How does a small protein grip a surface that is positive in one place, negative in another and greasy in between? This site on an ATP-binding protein from Streptomyces yangpuensis combines arginines, carboxylates, leucines and a tryptophan. Covering nonpolar groups is generally favorable, but covering a charge strips away its water, a cost that a suitable partner must repay.

The target sequence is: MPVSRQQRFPQARASVRAARQFAGDALAEWGVSERRDDIRLCVSELAANAVLHGVPEGREFCVRLSLDEGVLWIEVRDSGPGRPVAERVGPEAQRGRGLWLVTTLADEFHIRGEGVGKSARAGFKTLSG

We start from this 94-residue minibinder: MTPKELRELLKLVGLPSDEELLRMYRKLTGGRPVDDDDDFYRFIEEAVKEVVKELKKKGIDLSDEERKKLKKFLIVKFRLALWEKADEEEDENQ

Every structure and every effect on binding described here comes from computation, with no experiment behind it. Each variant is built on the best design so far, the template, and compared with it.

## Variant 1

Q: Is the predicted effect of the binder swaps Y41F, V76K and E88W on affinity positive, negative or null?

A: Negative. In the template, binder Y41 rests against target W100, binder V76 sits among target D37, D38, L41 and L105, and binder E88 has no regular partner. The variant yields no reliable bound structure. Lysine may fit poorly beside the two leucines despite the nearby acids, but we cannot single out one swap.

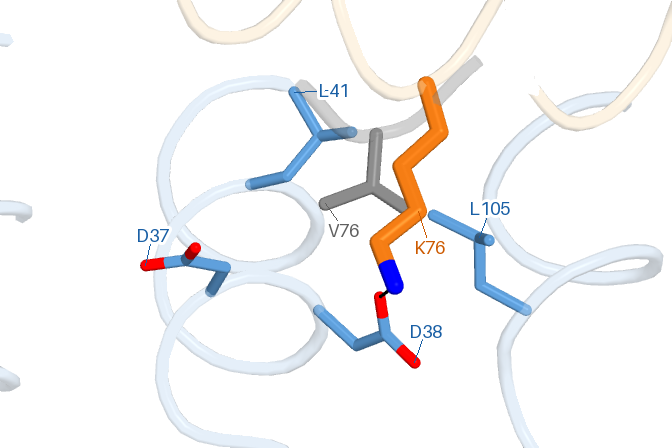
V76K beside target D37, D38, L41 and L105, with the old side chain gray, the new one orange and target residues blue. Dashes in these pictures mark polar contacts in a single prediction; some don't hold up in repeat predictions, and the text doesn't count them.

## Variant 2

Q: Does V76T undermine what the template already does well?

A: No, it builds on it, improving predicted binding. Threonine is about the size of valine but carries a hydroxyl. It stays against target D37 and L41, gives up L105 and hydrogen bonds to D38, which plausibly suits this border between acidic and nonpolar surface. Binder F40 also gains contact with target L101, and binder I75 with target W100 and L105. We carry V76T forward.

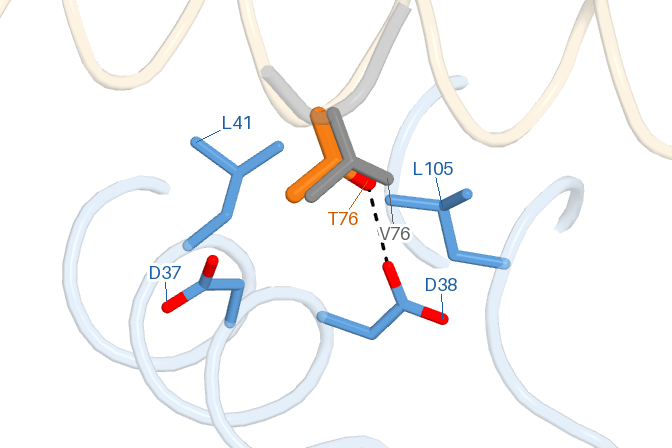
V76T with target D37, D38, L41 and L105.

## Variant 3

Q: How would you characterise the binding outcome of M24F, Y41A and W83Y?

A: Improved binding, as modelled. On binder helix 4, Y83 preserves tryptophan's hydrogen bond to target E45 and its contact with S44, while trading V16 and A48 for R20 and L41. Binder A41 still touches target W100, position 24 stays off the interface, and binder D37 picks up target R97. The slimmer ring may fit better, though the credit belongs to the set. All three swaps enter the template.

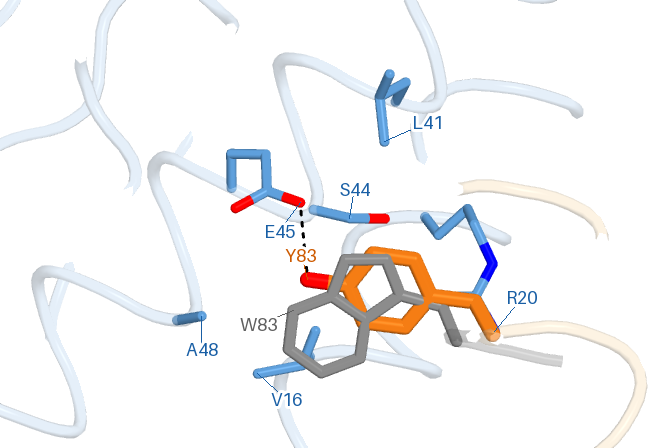
W83Y among target V16, R20, L41, S44, E45 and A48.

## Variant 4

Q: Do L80F, D87M and D91P have a positive, negative or null effect on computed affinity?

A: Strongly negative. Binder F80 adds target R20 and R40 to leucine's partners, D37 and L41. However, M87 and P91 abandon the salt bridges to target R17 and R20, binder E84 loses target R40, and binder Y83 loses packing against target L41 and E45. Lost charge pairing is a likely cause, and proline may also fray the helix. The template stands.

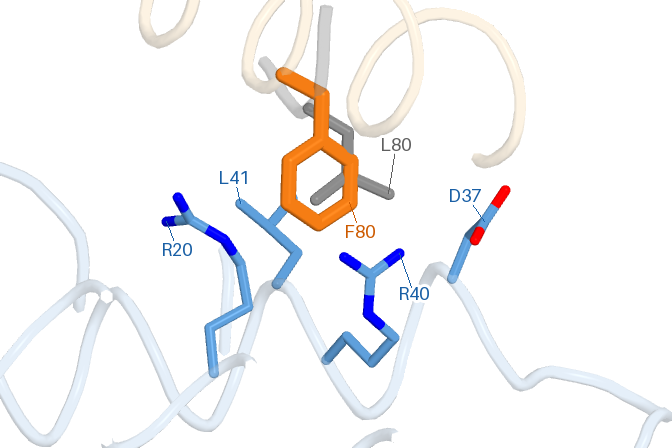
L80F with target R20, D37, R40 and L41.

## Variant 5

Q: Do R79E and L80F undermine the template's predicted hold on the target?

A: Yes, severely, and neither is kept. Binder R79 ordinarily lies along target L41 and L101 and pairs with E45, while binder L80 covers target D37 and L41. No trustworthy complex emerges for the variant. A glutamate facing target E45 could be repelled, but the bulkier phenylalanine may share the blame.

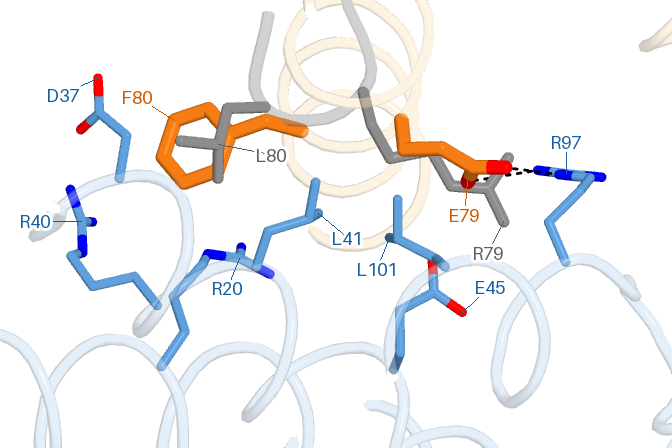
R79E and L80F near target D37, R40, L41, E45 and L101.

## Variant 6

Q: What binding outcome do you expect from D36N, L80E and D87Y?

A: Greatly impaired binding is predicted, so the template stays. The variant cannot be placed with confidence, leaving only the old contacts to reason from. Binder D36 has no steady partner, but L80E would bring an acid to target D37 and L41, and D87Y removes the charge that pairs with target R17 and R20. Either could be costly.

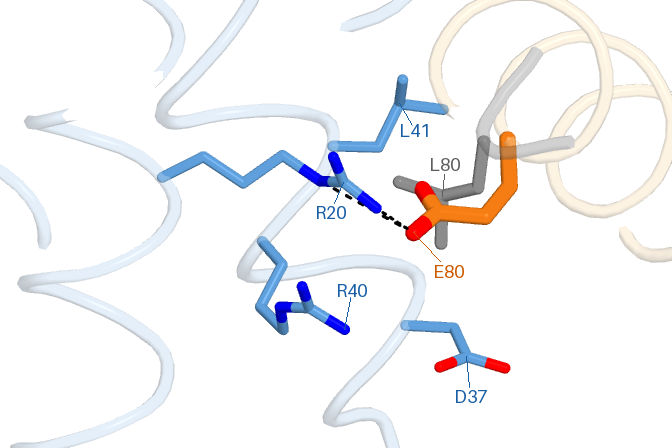
L80E beside target R20, D37, R40 and L41.

## Variant 7

Q: Is the modelled effect of D87Q alone on affinity positive, negative or null?

A: Negative, by a wide margin. Glutamine still lies against target R17 and hydrogen bonds to R20, but aspartate's salt bridges to both are gone. Because this swap comes alone, it gives good grounds to infer that the negative charge matters, and that a neutral hydrogen bond is a poor substitute. The template keeps its aspartate.

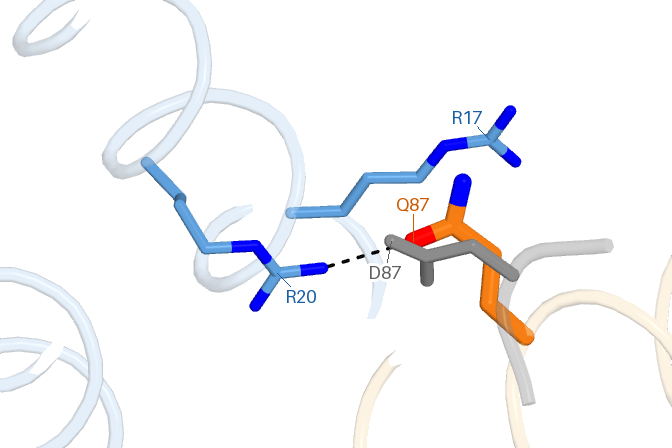
D87Q facing target R17 and R20.

## Variant 8

Q: Do D37N, K77A and L80K undercut the template's strengths?

A: Yes, predicted binding falls sharply, and we discard them. Binder D37 hydrogen bonds to the backbone of target G98 and touches R97 and W100, whereas asparagine retains only R97. Binder K80 keeps target D37 but leaves L41, and A77 drops a glancing contact with target D37. Binder T76, R79 and E84 also lose target L41, L101 and R40 respectively, suggesting a general loosening.

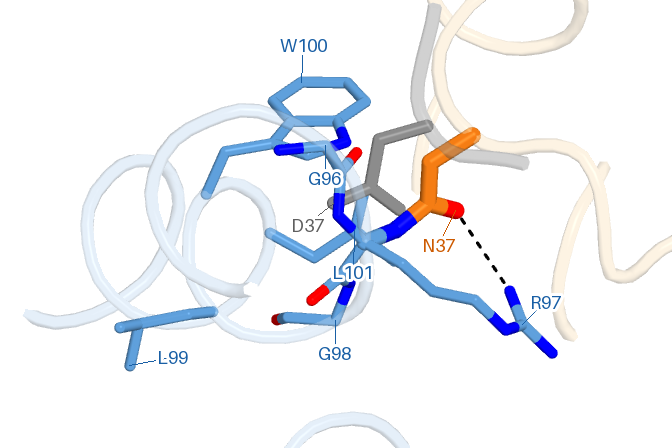
Binder D37N beside target R97, G98 and W100.

## Variant 9

Q: How would you describe binding after D36H, E84R and D91N?

A: Heavily impaired, by prediction. Binder H36 gains a hydrogen bond to target R97. But R84 confronts target R40 with a like charge where there was a salt bridge, and N91 merely grazes its former partner, target R17. The new bond apparently cannot repay those losses, and the template is unchanged.

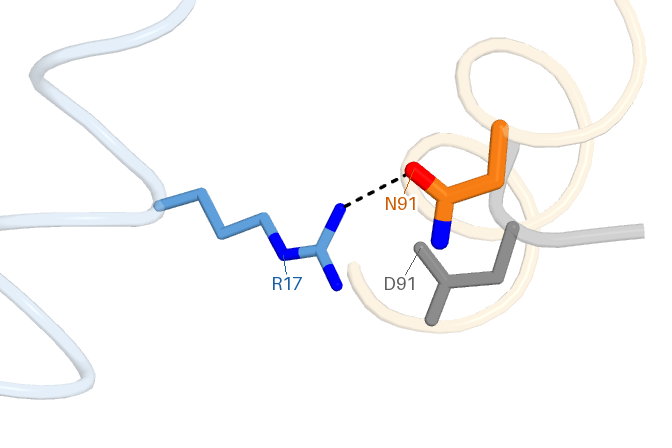
D91N next to target R17.

## Variant 10

Q: Is the expected effect of P3A and D87E on affinity positive, negative or null?

A: Positive. Binder E87 keeps the negative charge, the packing against target R17 and the salt bridge to R20, though it loses the bridge to R17. Binder position 3 makes no lasting contact before or after, so contacts do not explain the gain. Both new residues generally favor helices more than the old ones, which may help. Both join the template.

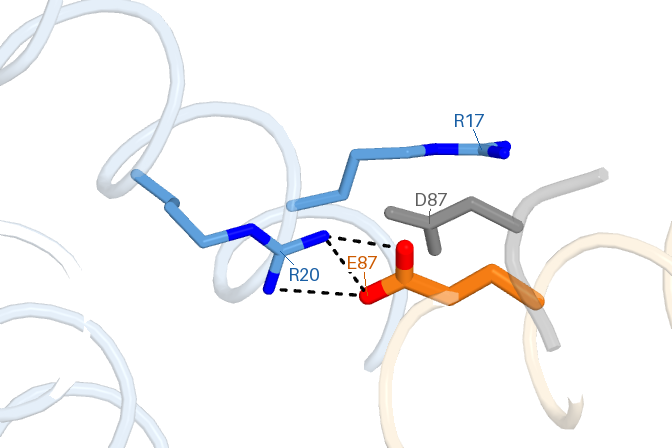
D87E with target R17 and R20.

## Variant 11

Q: Do D37V, I75V and E84A undermine what the template does well?

A: Yes, computed binding is weaker. Binder V37 still meets target W100 but loses the hydrogen bond to the G98 backbone. Binder V75 only brushes target L41 and L101, where isoleucine sits against W100 and L101, and binder A84 cannot pair with target R40. Each swap removes something, so the cost may be shared. None is kept.

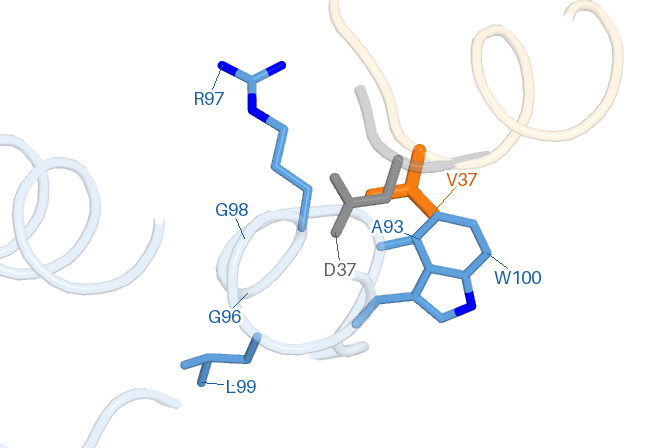
Binder D37V near target R97, G98 and W100.

## Variant 12

Q: How would you characterise binding with E87Y and E90K?

A: Much impaired in the model, so the template holds. Binder Y87 hydrogen bonds to target R17 but forfeits the salt bridge to R20, and binder K90 leaves target R13. Binder D91 and Y83 lose target R17 and V16 respectively. New contacts, binder E84 with target R20 and binder D37 with target G96, seem too little to offset a less acidic helix facing these arginines.

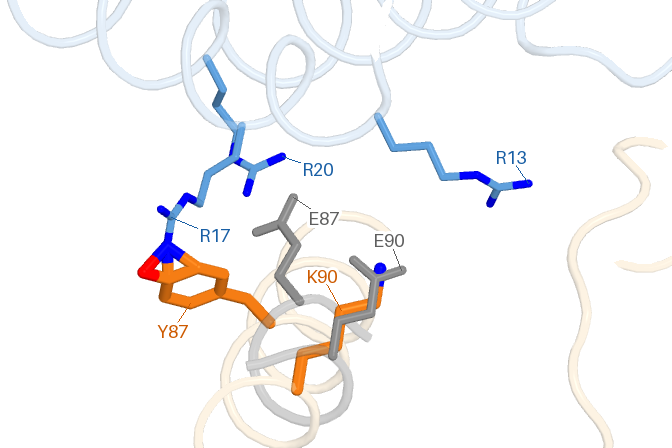
E87Y and E90K opposite target R13, R17 and R20.

## Variant 13

Q: Are D37R, L80I and E84D together positive, negative or null for predicted affinity?

A: Very negative, and all are dropped. There is no dependable bound structure to inspect. Arginine at binder position 37 would replace the partner of target G98 with a positive charge near target R97. The other swaps look mild, yet isoleucine reshapes the surface offered to target L41, and aspartate has less reach toward target R40.

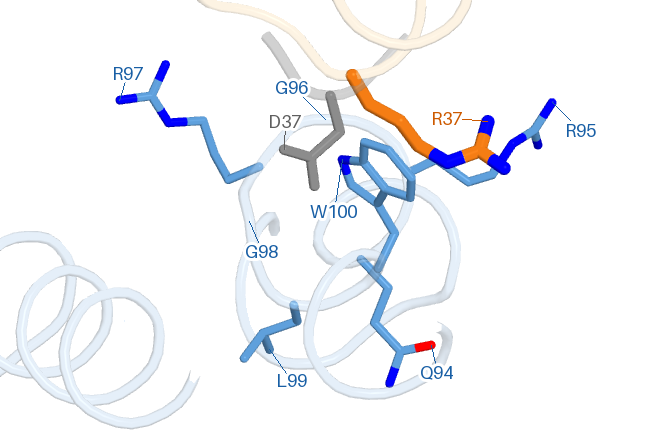
Binder D37R alongside target R95, R97, G98 and W100.

## Variant 14

Q: Do D35K, I75M and K77Q undermine the template's modelled binding?

A: No, they build on it. The longer, flexible M75 keeps target W100 and L101 and extends to T104. Binder Q77 hydrogen bonds to target D37, where lysine has no steady contact, and the backbone of binder A3 gains a hydrogen bond to target E34. Binder position 35 remains unengaged. Better packing and new polar contacts may both contribute, and all three swaps are carried forward.

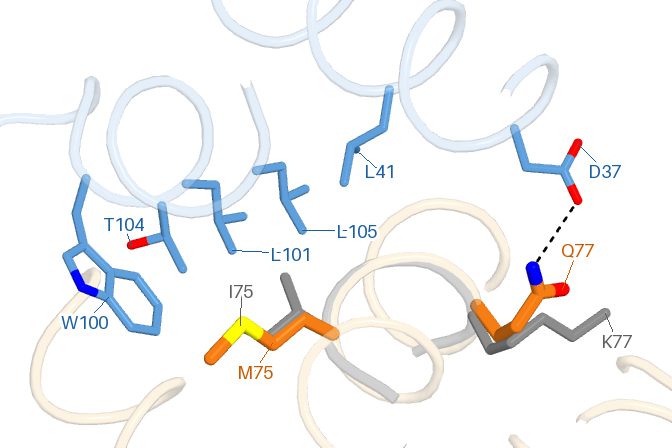
I75M and K77Q with target D37, W100, L101 and T104.

## Variant 15

Q: What is the binding outcome of the binder swaps D38E, Y83R and E90A?

A: Essentially unchanged binding is predicted. Binder R83 exchanges tyrosine's packing and hydrogen bond for a salt bridge to target E45, while approaching the like charge of R20. Binder A90 loses target R13, but binder E84 and E87 gain salt bridges to target R20 and R17 respectively. Binder position 38 has no partner either way. Gains and losses perhaps cancel, and we retain the template.

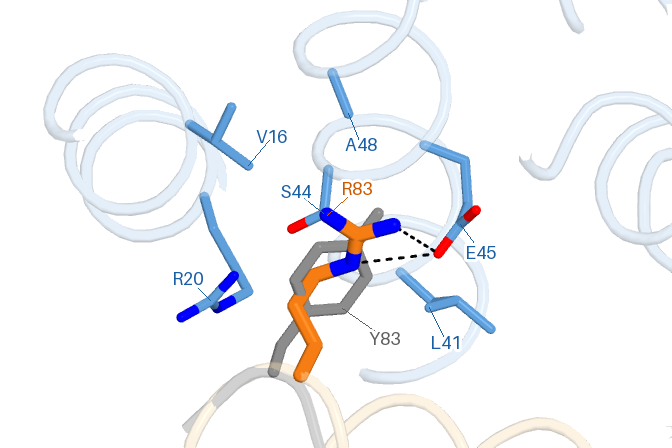
Y83R among target V16, R20, L41, S44 and E45.

## Variant 16

Q: Is the computed effect of R79K on affinity positive, negative or null?

A: About null. Lysine keeps the packing against target L41 and L101 but loses the salt bridge to E45. That suggests the bridge is dispensable, provided a long, positively charged side chain still covers the leucines. R79 stays in the template.

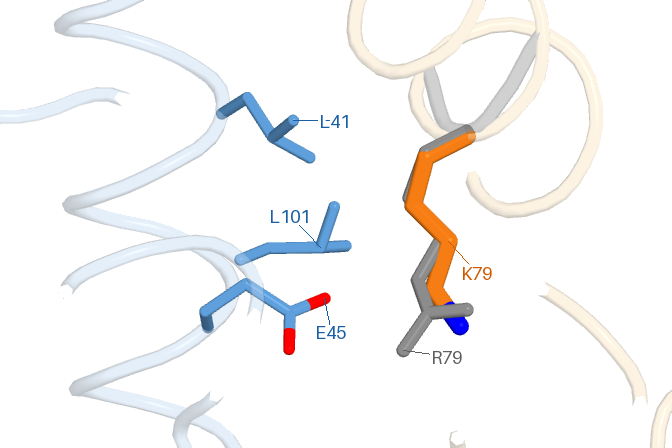
R79K beside target L41, E45 and L101.

## What the target wants

The best design is variant 14, whose predicted binding is far better than the start's and whose interface is modelled with confidence. It carries P3A, M24F, D35K, Y41A, I75M, V76T, K77Q, W83Y and D87E.

Its sequence is: MTAKELRELLKLVGLPSDEELLRFYRKLTGGRPVKDDDDFARFIEEAVKEVVKELKKKGIDLSDEERKKLKKFLMTQFRLALYEKAEEEEDENQ

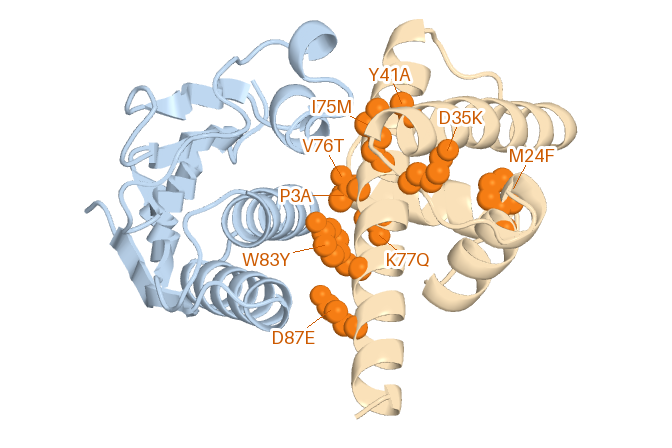
The final complex, with the target pale blue, the binder pale orange and side chains that differ from the start as orange spheres.

The predictions favor a binder whose helix 4 changes chemistry in step with the target. Toward its end, acids at binder 84, 87 and 91 meet target R40, R20 and R17. The evidence is cleanest at 87, where either acid serves and glutamine is very costly. Binder E90 pairs with target R13 but appears more expendable.

Through the middle, the predictions favor covering nonpolar surface while offering partners to the acids around it. That means methionine at binder 75 against target W100, L101 and T104, threonine at 76 for target D38, glutamine at 77 for target D37, and leucine at 80 over target L41. Arginine or lysine suits binder 79, and 83 takes a hydrogen bond donor for target E45, such as tyrosine. On helix 3, binder D37 holds the target G98 backbone, while binder F40 and A41 lie against target W100.

The predictions disfavor neutralising binder 87, setting like charges face to face, and replacing binder D37, L80 or E84. Only the first warning rests on an isolated swap, so hold the others more loosely.